# Designing a minibinder against Cas2

The target is the CRISPR-associated endoribonuclease Cas2.

Target sequence: MGGTVDMMFLVTYDIPEPYDYLRAKLARLLKDYGLSRLQKSVFMGRMSRNMVENLAIEIQDLLEGIDADVRIFPLCRKCLEHAITVMEGREMEWMREQEAIIIA

Starting binder sequence: SSKYSLKEILEIFLKALGIMIEDVLAEVPLEEVEKELQLSYKSVRLTQKQFMKAEKVSEKDAEKVLKDFDAEAKKMMKAALERAKARNQ

Here is the predicted structure of the unmutated complex.
Amino acid sequence: MGGTVDMMFLVTYDIPEPYDYLRAKLARLLKDYGLSRLQKSVFMGRMSRNMVENLAIEIQDLLEGIDADVRIFPLCRKCLEHAITVMEGREMEWMREQEAIIIA
Amino acid sequence: SSKYSLKEILEIFLKALGIMIEDVLAEVPLEEVEKELQLSYKSVRLTQKQFMKAEKVSEKDAEKVLKDFDAEAKKMMKAALERAKARNQ
Repeated sequence: MGGTVDMMFLVTYDIPEPYDYLRAKLARLLKDYGLSRLQKSVFMGRMSRNMVENLAIEIQDLLEGIDADVRIFPLCRKCLEHAITVMEGREMEWMREQEAIIIA
Repeated sequence: SSKYSLKEILEIFLKALGIMIEDVLAEVPLEEVEKELQLSYKSVRLTQKQFMKAEKVSEKDAEKVLKDFDAEAKKMMKAALERAKARNQ
């Protein structure tokens, strides 16, 4: 069962200096998932929900016991249109920053 | 403290926007392109804010990065819209 809707994700990591081998393995793993390198420790690409969940598990296994920091940020074109604010007054701040740029 | 300079943060998210723009130009019909470009811009902008918060970038520096991002994003989206129009003559 593959995910039916892919989302764009940005993956960042900070792996301590003595673990160059693990840093190289992580970069290979991210490329194998179809992600492209944007910066030394930043990758981006489309993944289904199942892919990103599997990737997170594999990263945890790879880096077990290591003082590393890995973060995965979703990028979703249409998710902002469907955002639901449950608590009154909490959505106003970020929704006000969603005004369109005039591109003439 | 952040391991990224403000310039690196700006570059990361302008590259991300560029990738999303190319997806829009490849997949989206002309009449929807501007709407999808705006959605891409808003999504990347929000993620950039979240990233800077996670990196503990000061609010003053984050505002500067977002201002520079917005200026360049406007140029990129304008160029993208012109490219879409040119392909549909």

All structures and binding effects described here are computed predictions, not experimental measurements.

## Trial 1: Glu27Trp, Leu46Asn and Thr47Ala

What happens when the binder takes Glu27Trp in helix 1, with Leu46Asn and Thr47Ala in helix 2?

Prediction: The variant ranks far lower than the start, with no reliable placement on the target. Glu27 and Leu46 only graze the target, but Thr47 rests against its Phe73 and Leu75 and hydrogen-bonds to its Pro74 backbone. Alanine lacks threonine's hydroxyl, a plausible cost, though any of the three replacements could be responsible.

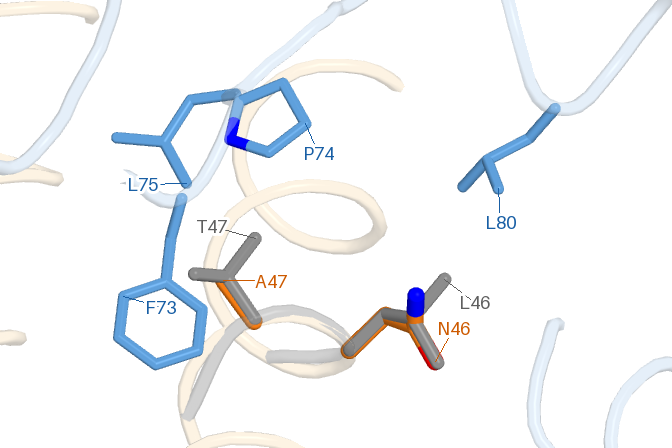
Thr47Ala and Leu46Asn overlaid on the earlier pose, with old side chains gray, new ones orange, and target Phe73, Pro74, Leu75 and Leu80 blue. The close-ups each come from a single predicted structure, whose polar contacts are dashed; the discussion ignores those that don't recur across predictions.

## Trial 2: Asp23Gln

How does Asp23Gln in helix 1 fare?

Prediction: It ranks higher and becomes the running best. Aspartate forms a salt bridge with target Arg46, whereas glutamine only brushes target Met8, Arg46 and Arg77. These contacts do not explain the gain. In the new design, however, binder Glu27 pairs with Arg46, so a neutral residue at 23 may suit that arrangement.

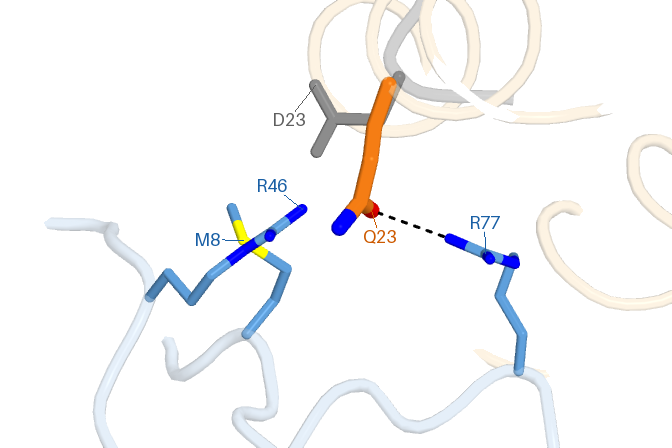
Asp23Gln with target Met8, Arg46 and Arg77.

## Trial 3: Glu36Asp, Ser40Lys and Gln50Lys

What do Glu36Asp, Ser40Lys and Gln50Lys do in helix 2?

Prediction: The modelled interface deteriorates sharply, leaving no dependable pose. In the running best, Glu36 pairs with target Arg77 and Lys78, Ser40 lies against Arg77, and Gln50 touches target Phe73 and hydrogen-bonds to the target's Gln98 backbone. Shortening the acid while adding a positive charge near Arg77 may be unfavorable, but the effects cannot be separated.

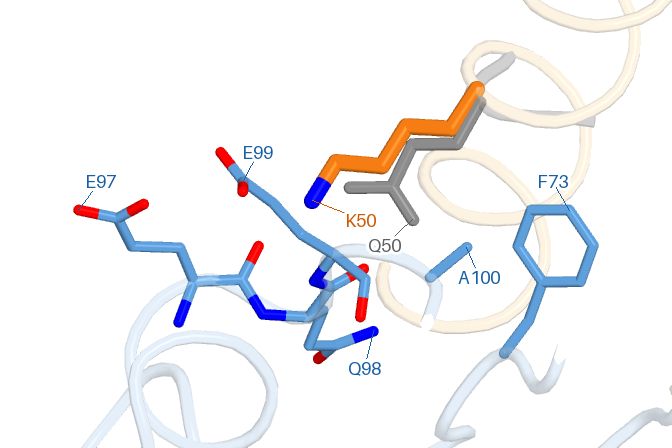
Gln50Lys overlaid on the earlier pose, with target Phe73 and Glu97 through Ala100.

## Trial 4: Ser43Leu and Gln50Phe

What follows from Ser43Leu and Gln50Phe, both in helix 2?

Prediction: The pair is inferior by the score. Serine and glutamine hydrogen-bond to the target backbone at Cys76 and Gln98, respectively. Leucine instead nestles against target Leu75 and Cys76, and phenylalanine against Leu80, Trp94 and Gln98. Binder Val24, Leu39 and Ser40 also leave target Arg77. The new hydrophobic packing apparently fails to repay these losses.

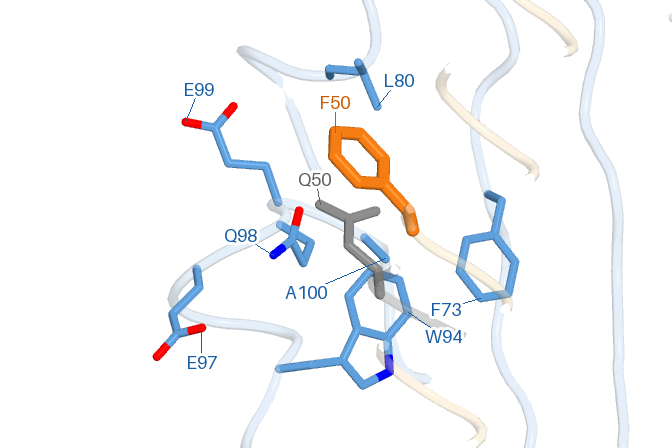
Gln50Phe with target Phe73, Leu80, Trp94 and Glu97 through Ala100.

## Trial 5: Glu8Arg, Lys35Met and Lys42Arg

How does Glu8Arg in helix 1 combine with Lys35Met and Lys42Arg in helix 2?

Prediction: The combination is computed to be strongly unfavorable, and its placement is uncertain. Methionine cannot keep Lys35's salt bridge with target Glu81, while Glu8 and Lys42 have only glancing contacts, with target Gln39 and Leu80. The lost bridge or the charge reversal at 8 could matter, but neither is tested alone.

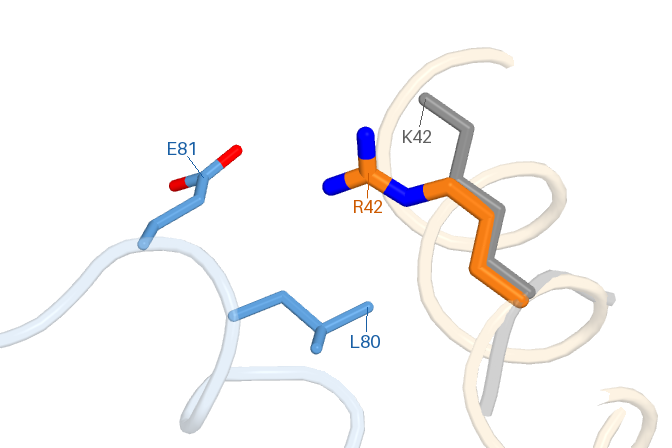
Lys42Arg overlaid on the earlier pose, with target Leu80 and Glu81.

## Trial 6: Lys3Ser, Glu27Gln and Val44Ile

What comes of Lys3Ser in the N-terminal loop, Glu27Gln in helix 1 and Val44Ile in helix 2?

Prediction: This variant ranks lower. Lys3 hydrogen-bonds to the target's Tyr13 backbone and lies along its Asp14, which the short serine scarcely reaches. Neutral Gln27 gives up the salt bridge with target Arg46, and binder Val24 and Ser40 lose touch with target Arg77. Ile44 packs better on target Leu75, seemingly too little to compensate.

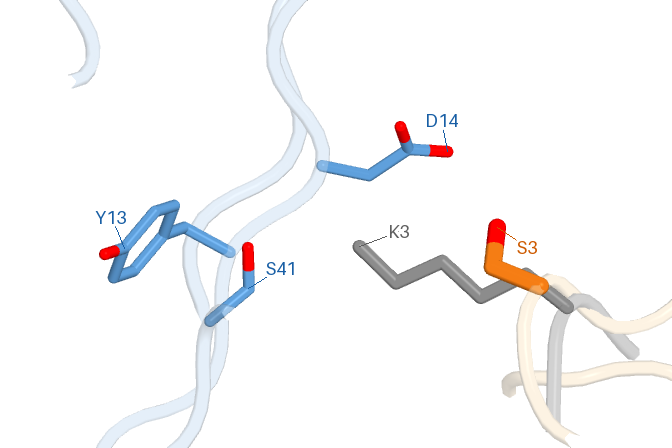
Lys3Ser with target Tyr13, Asp14 and Ser41.

## Trial 7: Glu36Ser and Ser43Ala

How does helix 2 respond to Glu36Ser and Ser43Ala?

Prediction: The modelled interface deteriorates. Position 36 loses its salt bridges with target Arg77 and Lys78, and Ala43 lacks the hydroxyl for bonding to the target's Cys76 backbone. Binder Leu39 gains contact with target Leu80 as binder Ser40 leaves Arg77. Either polar loss could account for the decline.

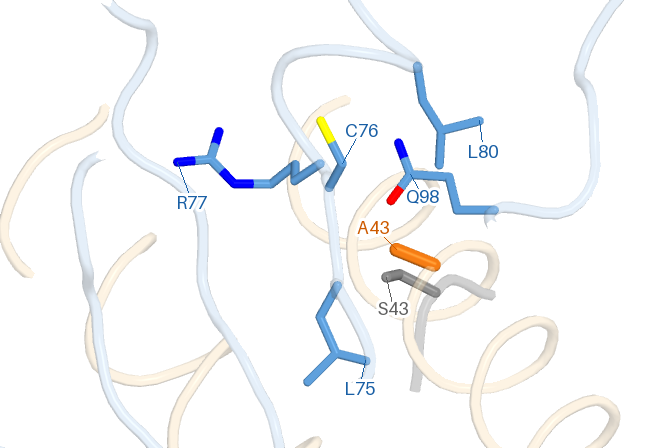
Ser43Ala with target Leu75, Cys76, Arg77, Leu80 and Gln98.

## Trial 8: Ala16Leu

What is the effect of Ala16Leu in helix 1?

Prediction: It ranks far lower, and no trustworthy pose emerges. Alanine's methyl group sits directly against Met44 on a target strand. Leucine is also hydrophobic but considerably larger, so the likely explanation is that the helix lies too close to the target to accommodate it.

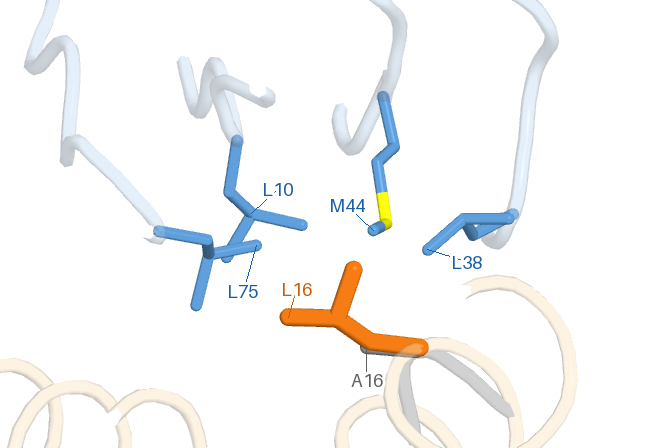
Ala16Leu overlaid on the earlier pose, with target Leu10, Leu38, Met44 and Leu75.

## Trial 9: Gln23Val

How does Gln23Val in helix 1 compare with the running best?

Prediction: It is markedly inferior by the score and cannot be placed with confidence. Glutamine's light contacts with target Met8, Arg46 and Arg77 hardly explain so large a drop. Valine is nonpolar, branched near the backbone and less suited to helices. Since glutamine also outranks aspartate, the site may prefer a longer, neutral polar side chain.

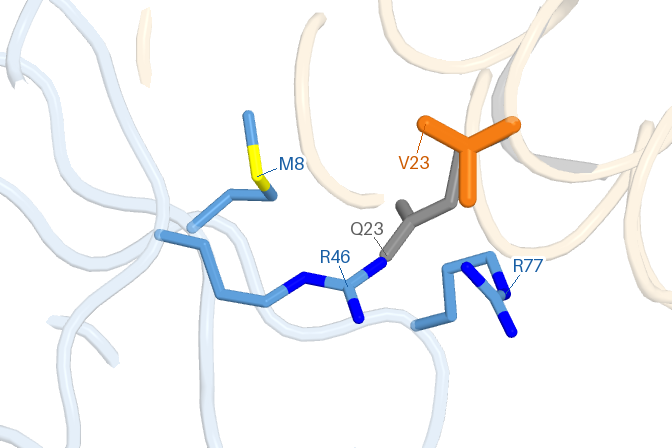
Gln23Val overlaid on the earlier pose, with target Met8, Arg46 and Arg77.

## Trial 10: Lys42Met

What does Lys42Met do in helix 2?

Prediction: The ranking is essentially unchanged, and the running best stays. Lysine just grazes target Leu80, while methionine settles against target Ile84. Meanwhile, binder Glu36 approaches the like-charged target Glu81, and binder Val24 and Ser40 lose contact with target Arg77. Gains and losses may cancel.

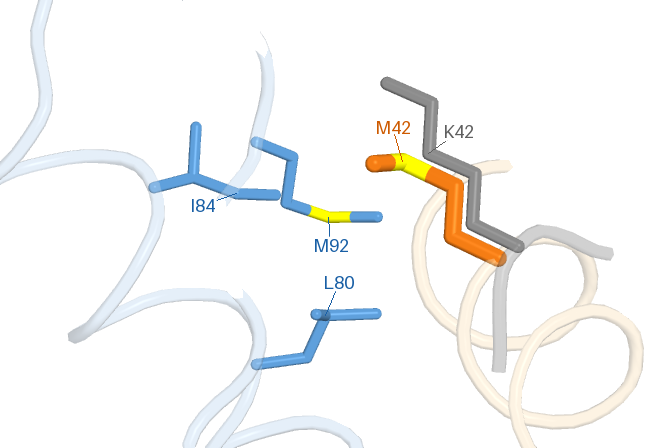
Lys42Met with target Leu80, Ile84 and Met92.

## Trial 11: Lys3Arg and Leu46Asp

What happens with Lys3Arg in the N-terminal loop and Leu46Asp in helix 2?

Prediction: The pair is computed to be favorable and becomes the running best. Arginine keeps lysine's contacts with target Tyr13 and Asp14 and adds a salt bridge to Asp14. Asp46 gives up leucine's packing on target Gln98, and binder Glu36 and Leu39 lose their interactions with target Arg77. Arginine's broad charged tip may explain the gain, though its contribution is not isolated.

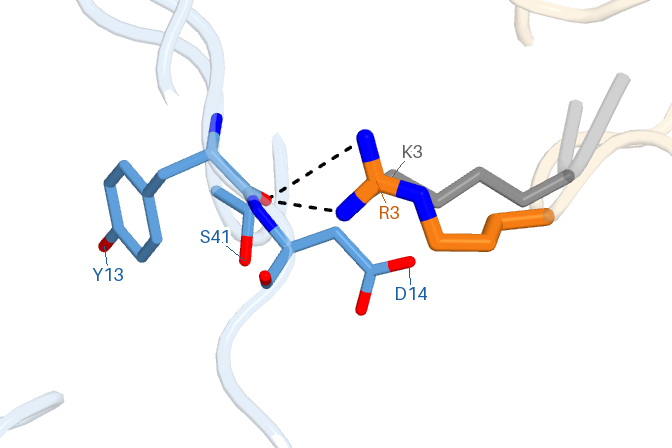
Lys3Arg with target Tyr13, Asp14 and Ser41.

## Trial 12: Met20Thr and Ser43Ala

How do Met20Thr in helix 1 and Ser43Ala in helix 2 fare together?

Prediction: They rank lower than the running best. The long, flexible methionine packs against target Met44 and Leu75, whereas threonine only skims Met8 and Met44. Ala43 again forfeits the hydrogen bond to the target's Cys76 backbone. Both designs containing Ser43Ala decline, which suggests a role for the hydroxyl, but each carries a second replacement.

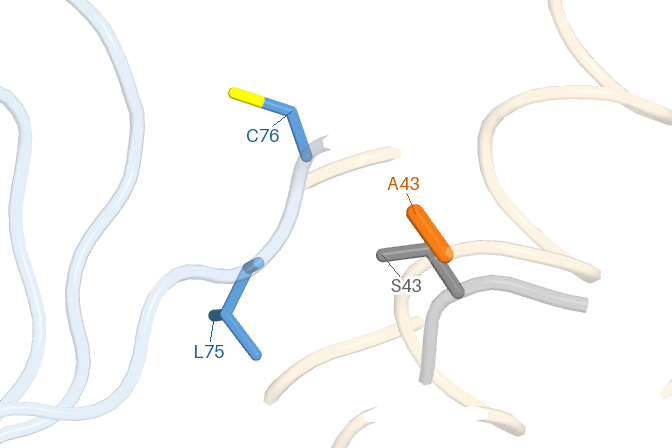
Ser43Ala with target Leu75 and Cys76.

## Trial 13: Tyr4Leu and Leu39Ile

What results from Tyr4Leu in the N-terminal loop and Leu39Ile in helix 2?

Prediction: The modelled interface deteriorates greatly. Tyrosine covers target Gln39, Lys40 and Val42 and hydrogen-bonds to the Lys40 backbone, while leucine retains only faint contact. Neighboring binder Arg3 loses its bonds to target Tyr13 and Asp14, although Ile39 gains packing on target Lys78. The aromatic residue may hold the whole loop in place.

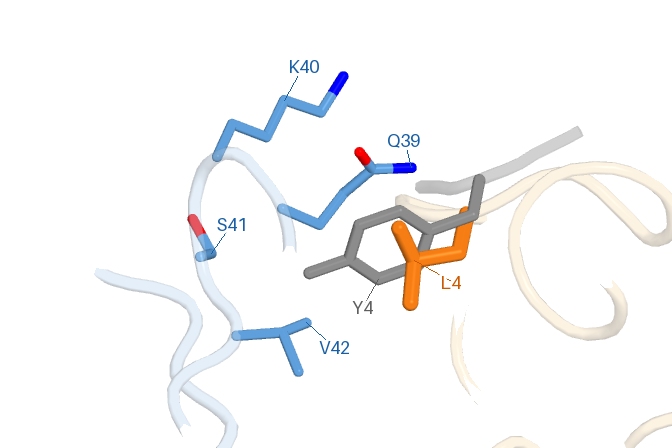
Tyr4Leu with target Gln39, Lys40, Ser41 and Val42.

## Trial 14: Tyr4Val, Glu27Asp and Ala54Ile

How does the binder take Tyr4Val in the loop, Glu27Asp in helix 1 and Ala54Ile in helix 2?

Prediction: The result is far inferior by the score. Val4 makes no lasting contact, and binder Arg3 again detaches from target Tyr13 and Asp14. The shorter Asp27 no longer pairs with target Arg46. Ile54 extends alanine's contact with target Arg71 to Phe73 and Ile102, but any benefit appears to be outweighed.

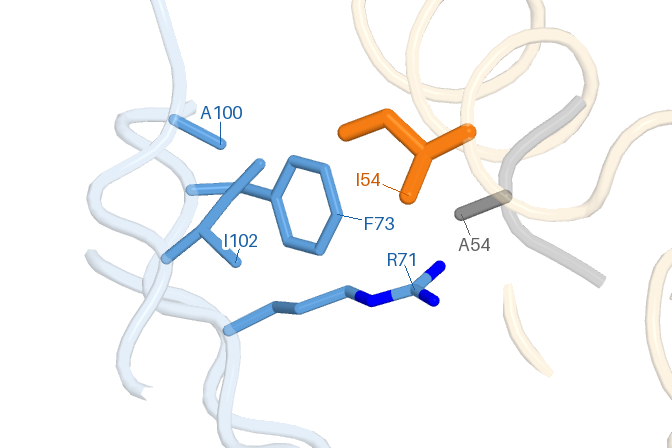
Ala54Ile with target Arg71, Phe73, Ala100 and Ile102.

## Trial 15: Val28Ala, Leu39Phe and Glu55Gln

What follows from Val28Ala in the loop after helix 1, with Leu39Phe and Glu55Gln in helix 2?

Prediction: The modelled interface improves, making this the running best. Leu39 barely reaches target Glu81, whereas phenylalanine's flat ring lies against target Cys76 and Arg77. Positions 28 and 55 have no stable contact before or after, so the ring is a plausible but unproven cause.

Other contacts shift too. Binder Arg3 and Glu8 gain a backbone hydrogen bond and a salt bridge, respectively, with target Lys40, and binder Tyr4 moves its hydrogen bond to the target's Ser41 backbone. Arg3 loses its packing on target Asp14, and binder Ser43 its bond to target Cys76.

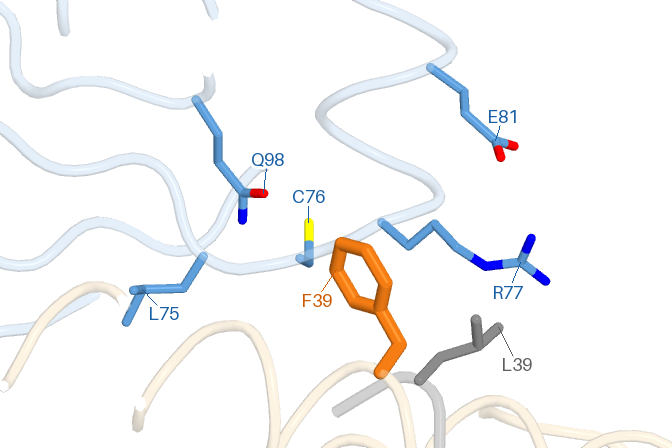
Leu39Phe with target Leu75, Cys76, Arg77, Glu81 and Gln98.

## Trial 16: Lys15Ala

What is the effect of Lys15Ala in helix 1?

Prediction: It is computed to be highly unfavorable. Lysine packs against target Leu38, and alanine makes no persistent contact. Lysine's long hydrocarbon stem probably supplies useful nonpolar surface here, although this replacement removes length and charge together.

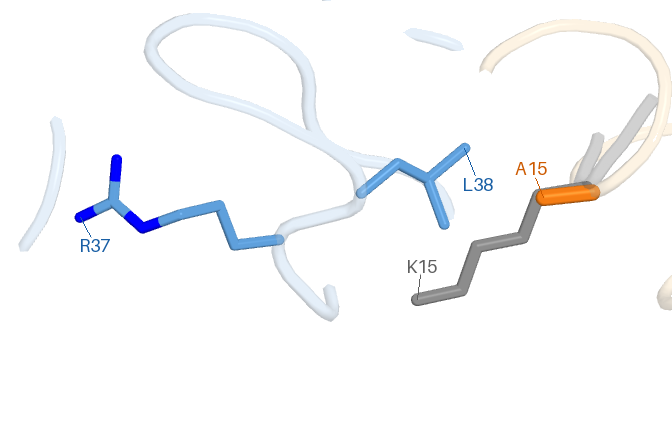
Lys15Ala with target Arg37 and Leu38.

## Trial 17: Phe13His

How does Phe13His in helix 1 fare?

Prediction: It ranks far lower, with no convincing pose. Phenylalanine only lightly touches target Leu10 in the running best, so direct contact explains little. The more polar histidine may sit poorly beside this hydrophobic surface or disturb the binder's own packing.

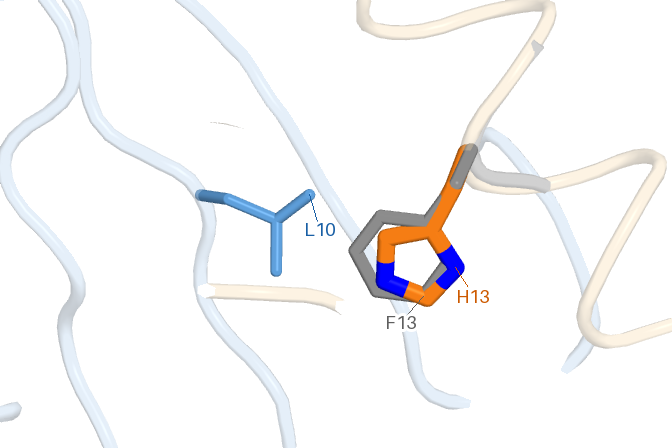
Phe13His overlaid on the earlier pose, with target Leu10.

## What this target wants from a binder

The overall best is the design from trial 15, carrying Lys3Arg, Asp23Gln, Val28Ala, Leu39Phe, Leu46Asp and Glu55Gln. It ranks far higher than the start, and its interface is predicted with confidence.

Final binder sequence: SSRYSLKEILEIFLKALGIMIEQVLAEAPLEEVEKELQFSYKSVRDTQKQFMKAQKVSEKDAEKVLKDFDAEAKKMMKAALERAKARNQ

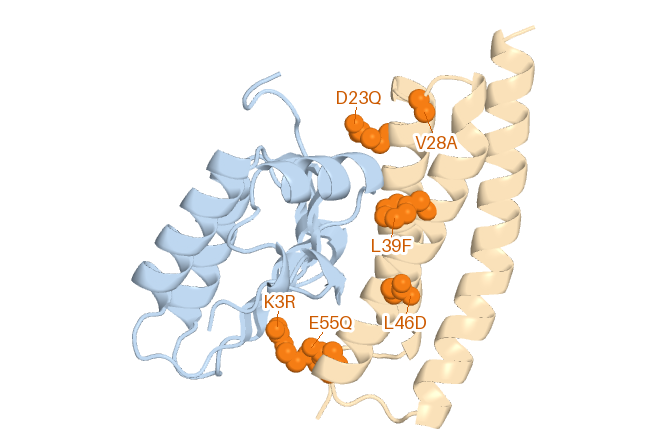
The final complex, with the target pale blue, the binder pale orange and side chains that differ from the start as orange spheres.

The predictions favor a close hydrophobic fit against the target's strands. Binder Ile12 meets target Val42, and binder Ala16, Ile19 and Met20 gather around target Met44. On helix 2, Thr47 covers target Phe73 and Leu75, and Phe51 meets target Thr12 and Val42. Single replacements support a small residue at binder position 16, a long lysine at 15, phenylalanine at 13 and neutral, polar glutamine at 23.

Combined replacements give less certain support for binder Arg3 beside target Asp14, aromatic Tyr4 over target Gln39 to Val42, a full-length Glu27 reaching target Arg46, and Phe39 against target Cys76 and Arg77. They also favor keeping binder Ser43 and Gln50, which can hydrogen-bond to the target backbone.

The predictions argue against adding bulk at binder position 16, truncating 15, or placing histidine at 13 or valine at 23. Aliphatic replacements for Tyr4 also appear risky, as does trading polar interactions for extra hydrophobic contact.